# Reviewing a nanobody against the RelE endonuclease

A tryptophan on one of the target's helices was the most distinctive residue of this site, lying near a methionine, several acidic side chains and a β-strand. The target was RelE, the mRNA-degrading endonuclease of a RelBE toxin-antitoxin system from Pseudonocardiaceae, and the binder was a nanobody (VHH). All structures and outcomes here were computed, and none was measured in an assay.

Target sequence: MTKLNHDASPSAYGVRMSEQAEKGLKQLRPERLADTAMSFIWNDLPSDPTEYGDYGRKLHGALTGKYSAKRKKFRIVYRITSNPDMIEILEIHPR

Starting nanobody: QVQLQESGGGLVQAGGSLRLSCAASGSIFRILIMGWYRQAPGKQRELVAHSFSTGGTNYADSVKGRFTISRDNAKNTVYLQMNSLKPEDTAVYYCNAAIRVRGSWAQNYWGQGTQVTVSS

Modelled complex:
Amino acid sequence: MTKLNHDASPSAYGVRMSEQAEKGLKQLRPERLADTAMSFIWNDLPSDPTEYGDYGRKLHGALTGKYSAKRKKFRIVYRITSNPDMIEILEIHPR
Amino acid sequence: QVQLQESGGGLVQAGGSLRLSCAASGSIFRILIMGWYRQAPGKQRELVAHSFSTGGTNYADSVKGRFTISRDNAKNTVYLQMNSLKPEDTAVYYCNAAIRVRGSWAQNYWGQGTQVTVSS
Repeated sequence: MTKLNHDASPSAYGVRMSEQAEKGLKQLRPERLADTAMSFIWNDLPSDPTEYGDYGRKLHGALTGKYSAKRKKFRIVYRITSNPDMIEILEIHPR
Repeated sequence: QVQLQESGGGLVQAGGSLRLSCAASGSIFRILIMGWYRQAPGKQRELVAHSFSTGGTNYADSVKGRFTISRDNAKNTVYLQMNSLKPEDTAVYYCNAAIRVRGSWAQNYWGQGTQVTVSS
């Protein structure tokens, strides 16, 4: 039941968003780009936020321990925690 | 502490209509998204519709043209008007919201679900 229920929690990861990321989201233009970013963050990224998924890649140097997901018009910087499995959205920027 | 309370589910004949409501209450600082998911027996939970704080909306292809999401920001409430219902729409419908509680991160909250049954 539990391990085989990846589907019952298809986003195996919960999501939470920092205040800094919310500010970045609010500043995206046009405003519907913020809607696109929210849909991606809440619907798509959580299925596999790691470098083995479709979206994420590890960052290096001063940003070691963090990930980036780039889309056509925006990128997000996040980290992944465990116990519980969470995506912590740290920054959202235009591209 | 945040609670989402769904209402409006029930039994309806094919071709009929239902209106679902979901009210958010508790220590709410900001709501980023409210919306609806559904899960039929033996199937994965799927997105039905989102309403974004910007006024934008998003719908699953299977419900476009039949379902309309709307919200009342003064009441922290989202609605799902479901028209031209089909037996395939039978599912438990769950309210979902991304909400910031003051002094905390924004995160997902889920309601307990409301049953919609469409008979032929």

Numbering runs sequentially along each chain, without an antibody scheme. At the start, the binder's CDR1 met target E22 and M38, and its CDR2 met D35 and M38. CDR3 reached the tryptophan, W42, and the target's stretch from R16 to E22. Each mutant was built on and compared with the best design so far, called the reference.

## F52S

The binder bearing F52S was predicted to engage the target far less tightly than the reference. In CDR2, F52 had rested against target D35 and M38, whereas the serine mutant could not be placed with confidence. A phenyl ring suits methionine's flexible, nonpolar side chain, and serine probably left that surface uncovered.

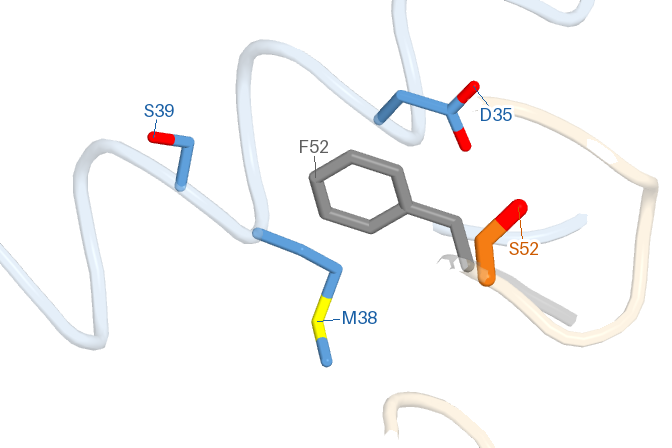
F52S beside target D35, M38 and S39, with the mutant laid onto the earlier pose, the old side chain in gray, the new one in orange and target residues in blue. These views use one predicted model apiece and draw its polar contacts as dashes; the text follows the consensus of the predictions, so the two can differ.

## G56Y

With G56Y, the binder was expected to bind much less avidly. G56 in CDR2 had only grazed target D35, and no reliable pose emerged with tyrosine. The loop may have needed glycine's small size or backbone freedom.

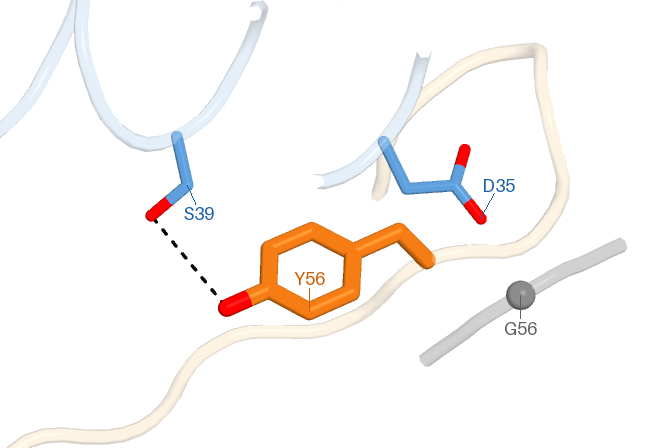
G56Y near target D35 and S39.

## G56F

Next to the reference, the G56F mutant bound worse in the model. Where glycine had skimmed target D35, phenylalanine lay against both R32 and D35, and binder R45 gained contact with target P10. The added contacts did not explain the decline, which again suggested that the loop preferred glycine.

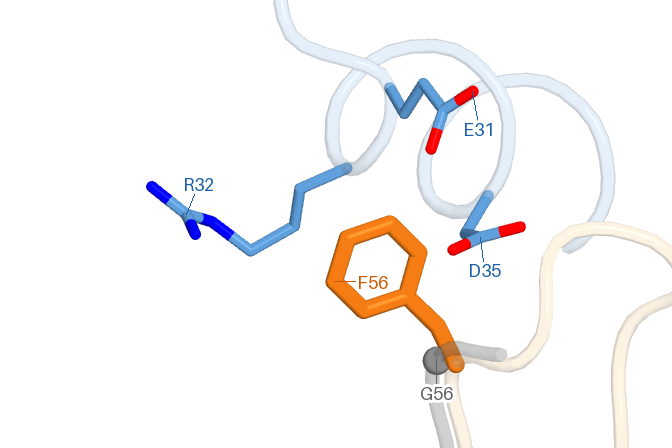
G56F with target E31, R32 and D35.

## R30S+G56A

Weaker binding was computed for R30S+G56A. In CDR1, R30 had formed a salt bridge with target E22 while sitting near the like charge of K26. The mutant removed that arginine and added a methyl group at position 56, beside target D35. Its pose was uncertain, and neither change could be blamed alone.

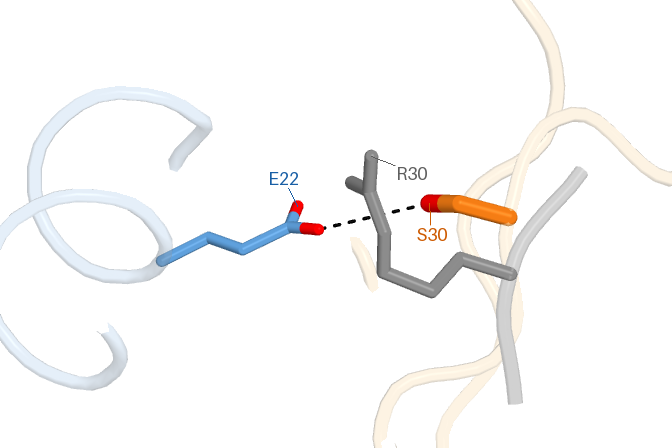
The R30S change and target E22.

## F52Y+A98Y

With F52Y+A98Y, the binder ranked far below the reference in predicted binding. F52 had covered target D35 and M38, and A98 in CDR3 had sat against W42. No dependable pose remained. A tyrosine could have crowded the space that alanine occupied, but the hydroxyl added at position 52 could also have been responsible.

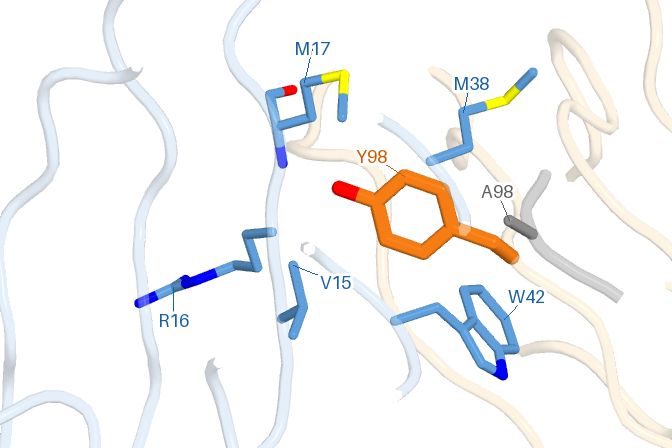
The A98Y change among target V15, R16, M17, M38 and W42.

## N108V

As far as predicted binding went, N108V was detrimental. In CDR3, N108 had both touched target W42 and hydrogen-bonded to it. Valine kept the touch but lost the bond, suggesting that this position was better served by a polar side chain.

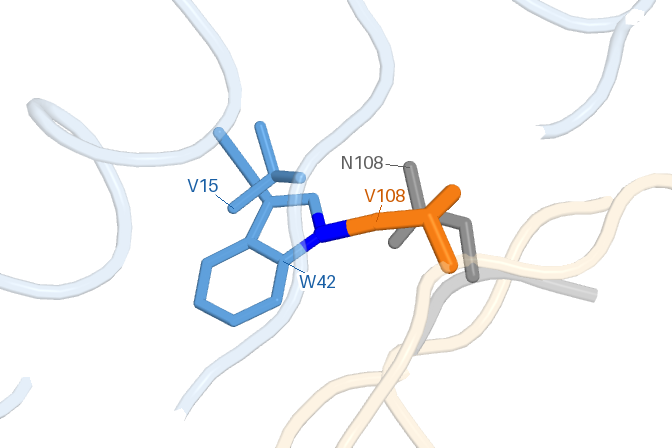
N108V beside target V15 and W42.

## L32R

The binder bearing L32R engaged the target far less tightly than the reference in the prediction. L32 in CDR1 had nestled against target E22 and M38, and the arginine mutant had no trustworthy pose. Despite the nearby glutamate, a long, charged side chain probably fitted poorly into this partly nonpolar spot.

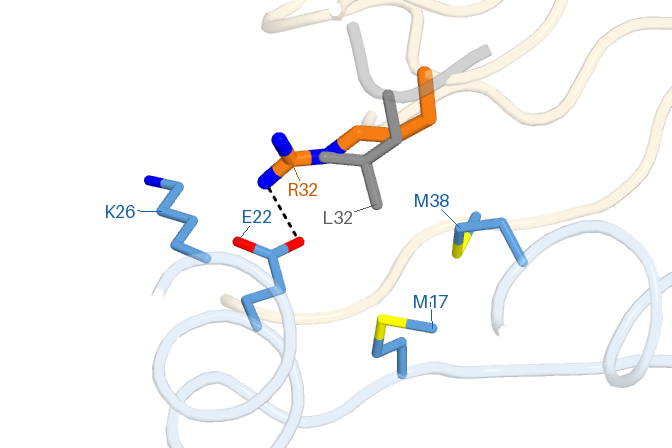
L32R among target M17, E22, K26 and M38.

## R30Y+I33L

With R30Y+I33L, the binder was expected to bind far more avidly, and this mutant became the reference. Y30 only brushed target E22 and K26, giving up arginine's salt bridge along with its unfavorable closeness to the lysine. Also in CDR1, L33 reached both target M38 and W42, where isoleucine had met only M38.

Elsewhere, binder T54 gained contact with target E31, and binder R100 formed a salt bridge with E19. Relief of repulsion and better nonpolar packing were both plausible causes, but neither change was tested alone.

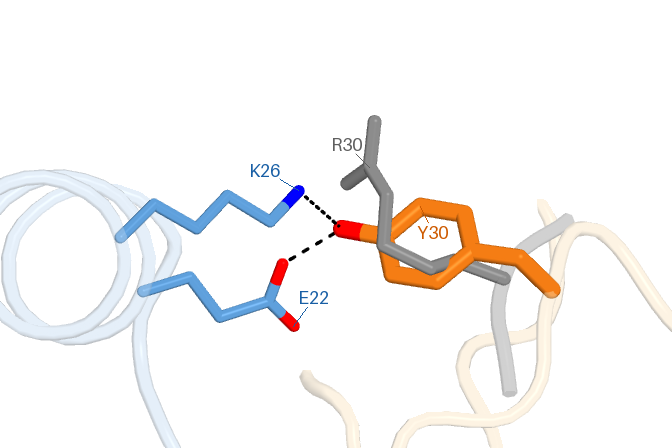
The R30Y change beside target E22 and K26.

## N108S

Next to the reference, the N108S mutant was modelled to bind about equally well, and it was not kept. In this reference, N108 touched target W42 and made a backbone-to-backbone hydrogen bond with V15. Serine preserved both and added a hydrogen bond to the V15 backbone. Together with the valine result, this suggested that a small polar residue was sufficient.

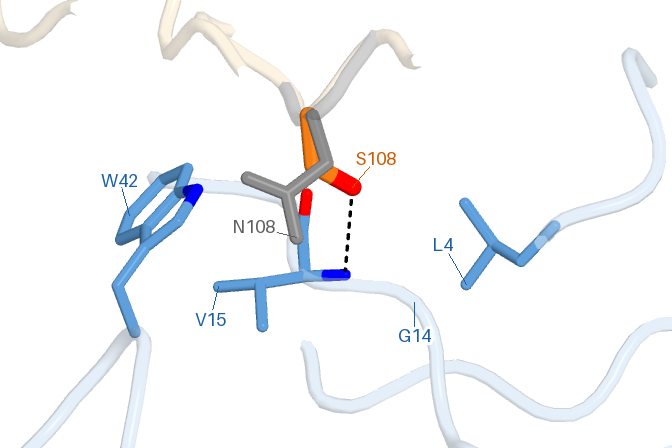
N108S with target L4, G14, V15 and W42.

## T54E

Much weaker binding was computed for T54E. In CDR2, T54 had lain against target E31 and D35 and hydrogen-bonded to D35. Glutamate lost those interactions and brought its negative charge close to E31. A neutral hydroxyl can donate a hydrogen bond to this acidic patch, whereas a carboxylate was probably repelled.

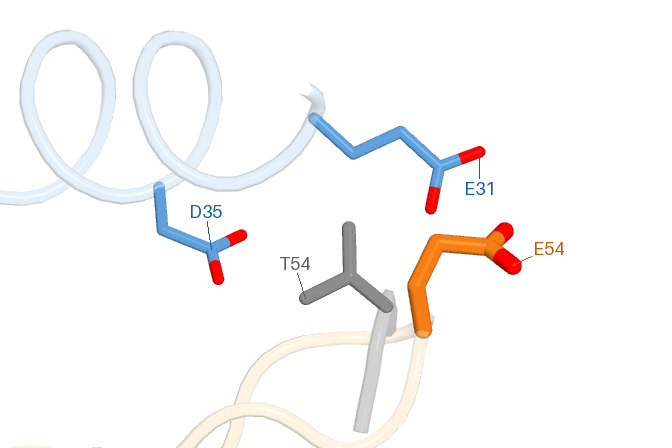
T54E facing target E31 and D35.

## S53A

With S53A, the binder ranked alongside the reference in predicted binding, so the reference stayed. Neither serine nor alanine at this CDR2 position made lasting contact with the target, and the hydroxyl appeared dispensable.

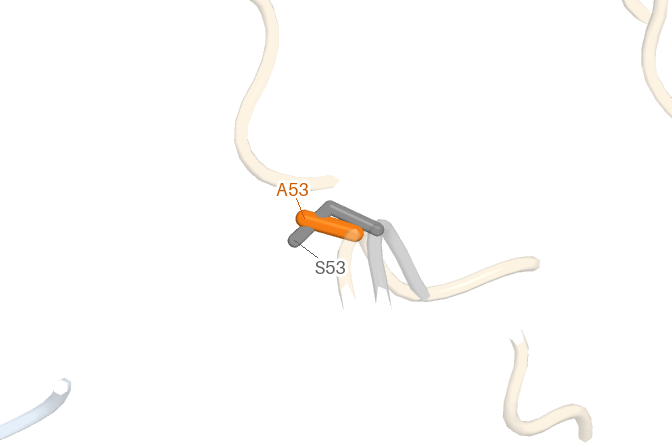
S53A, with no target residue close enough to draw.

## F52G+N96L

For predicted binding, F52G+N96L was strongly detrimental. Glycine kept only a faint touch on target D35, losing phenylalanine's packing on D35 and M38. At position 96 in CDR3, leucine grazed target W42 just as asparagine had. Binder G56 gained a backbone hydrogen bond to D35, while T54 stopped packing against it. The missing ring was the likelier cause given F52S, although N96L was not isolated.

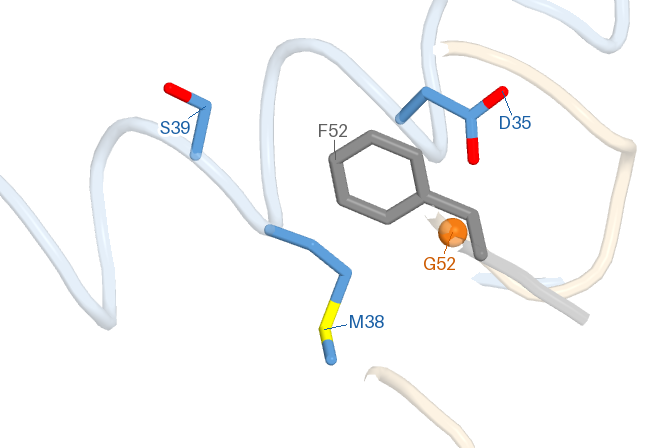
The F52G change beside target D35, M38 and S39.

## G56L

The binder bearing G56L was predicted to engage the target far less tightly than the reference. Leucine leaned on target E31 in place of glycine's slight contact with D35. In the framework, binder Y37 gained contact with target N43 while L47 lost it. Every mutant with a side chain at position 56 had fared worse, consistent with a need for glycine in this loop.

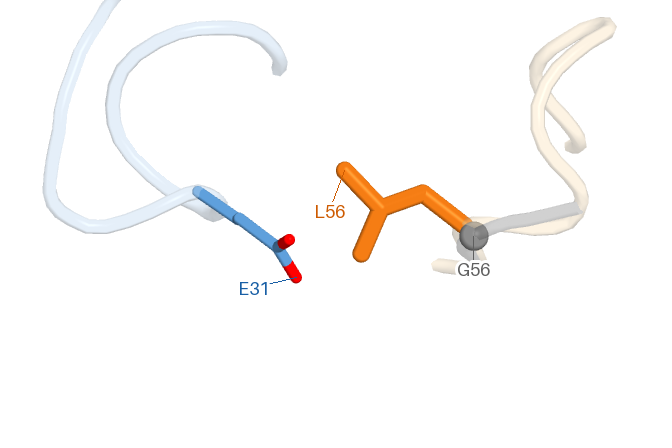
G56L near target E31, with the old binder laid onto the new pose.

## F29E

With F29E, the binder was expected to bind more avidly, and the change was carried into the reference. Neither side chain at this CDR1 position held steady contact with the target. Elsewhere, binder N96 gained a hydrogen bond to target W42. Binder R100 settled against target E22, came near K26 and lost its salt bridge with E19. The benefit may have come indirectly through loop positioning, but the contacts did not establish a cause.

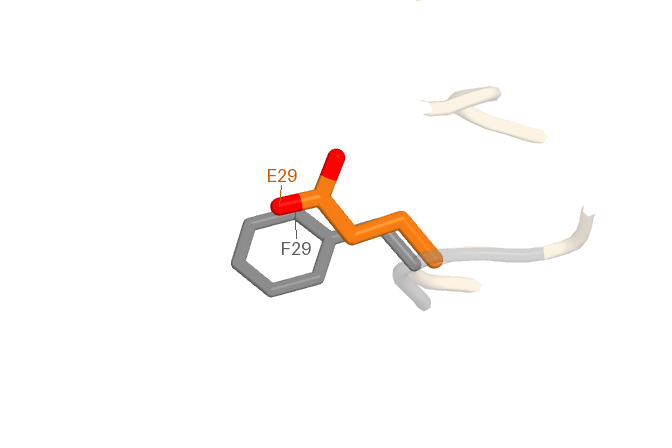
F29E, with no target residue within drawing range.

## R100Q

Next to the reference, the R100Q mutant bound far worse in the model. In CDR3, R100 had lain along target E22 and formed a salt bridge with it, despite the nearby K26. The mutant adopted a different pose, with glutamine against target R16 and hydrogen-bonded to the M17 backbone. The charge pair had probably helped hold the binder in position.

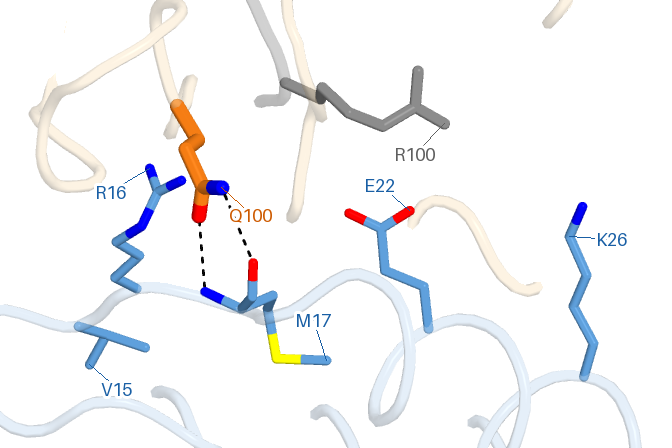
R100Q with target V15, R16, M17, E22 and K26.

## F52D

Much weaker binding was computed for F52D. In this reference, F52 covered target D35, M38 and S39, while the aspartate mutant yielded no credible pose. Aspartate removed the ring and would have put a negative charge near D35. As with serine and glycine, the loss of nonpolar bulk was a likely cause.

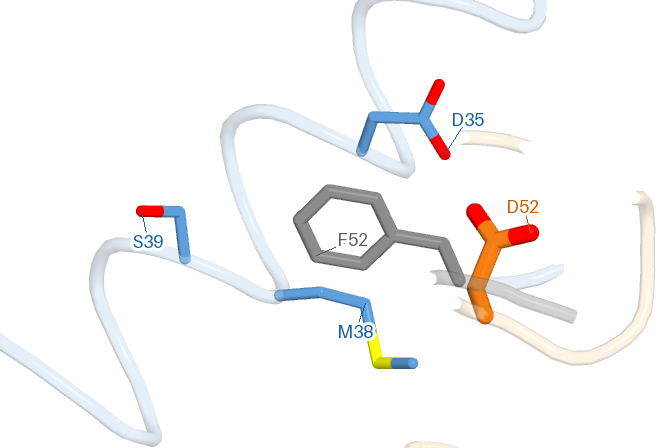
F52D beside target D35, M38 and S39.

## N96H

With N96H, the binder ranked above the reference in predicted binding, and the change was kept. Histidine only brushed target W42, where asparagine had made a hydrogen bond. Binder Y37 gained contact with target N43, while binder L32 and L33 lost contact with M38, and binder Q107 with R16. The interface had rearranged, but these contacts did not explain the improvement.

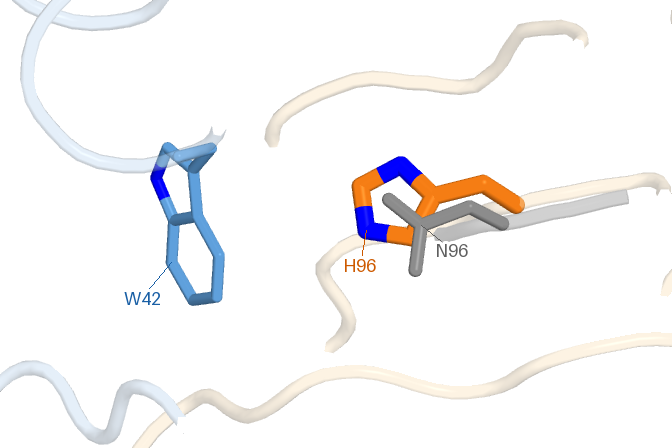
N96H beside target W42.

## The resulting design

The best design overall carried F29E+R30Y+I33L+N96H. It was predicted to bind far better than the starting nanobody, and its modelled interface was confident.

Final nanobody: QVQLQESGGGLVQAGGSLRLSCAASGSIEYILLMGWYRQAPGKQRELVAHSFSTGGTNYADSVKGRFTISRDNAKNTVYLQMNSLKPEDTAVYYCHAAIRVRGSWAQNYWGQGTQVTVSS

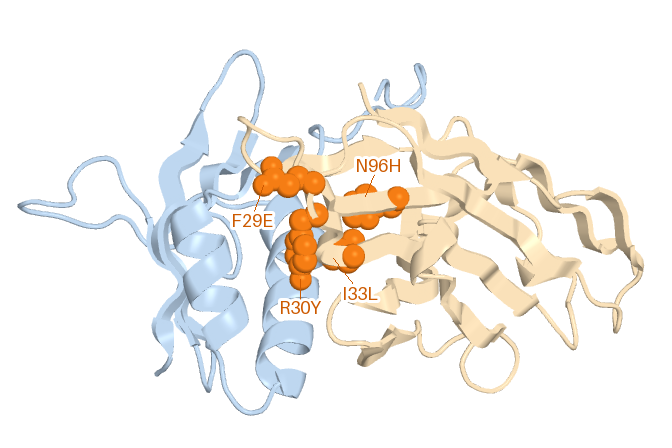
The whole final complex, with the target in pale blue, the binder in pale orange and the side chains that differ from the start as orange spheres.

## What this target wants from a binder

The predictions favored three features on the binder: phenylalanine at 52 over target D35, M38 and S39, threonine at 54 against the acidic E31 and D35, and arginine at 100 paired with E22. They also favored leucine at 32, against target M17 and E22, and glycine at 56.

Target W42 was met by binder L33, A98 and N108, with either asparagine or serine acceptable at 108. Binder Y30 lay against target K26, although its value could not be separated from that of L33. E29 and H96 helped for reasons that remained unclear.

Other contacts in the final model were never tested by a change. Binder W105 spanned target R16, M17, S18, E88 and L90, and A106 paired with the M17 backbone. Binder Y37 and L47 met target N43, and N58 hydrogen-bonded to S39.

The predictions argued against small or acidic residues at binder position 52, negative charge at 54, added bulk at 56, arginine at 32, valine at 108 and loss of the positive charge at 100. They also disfavored tyrosines at 52 and 98 together. Extra contacts alone were a poor guide to which design would be favored.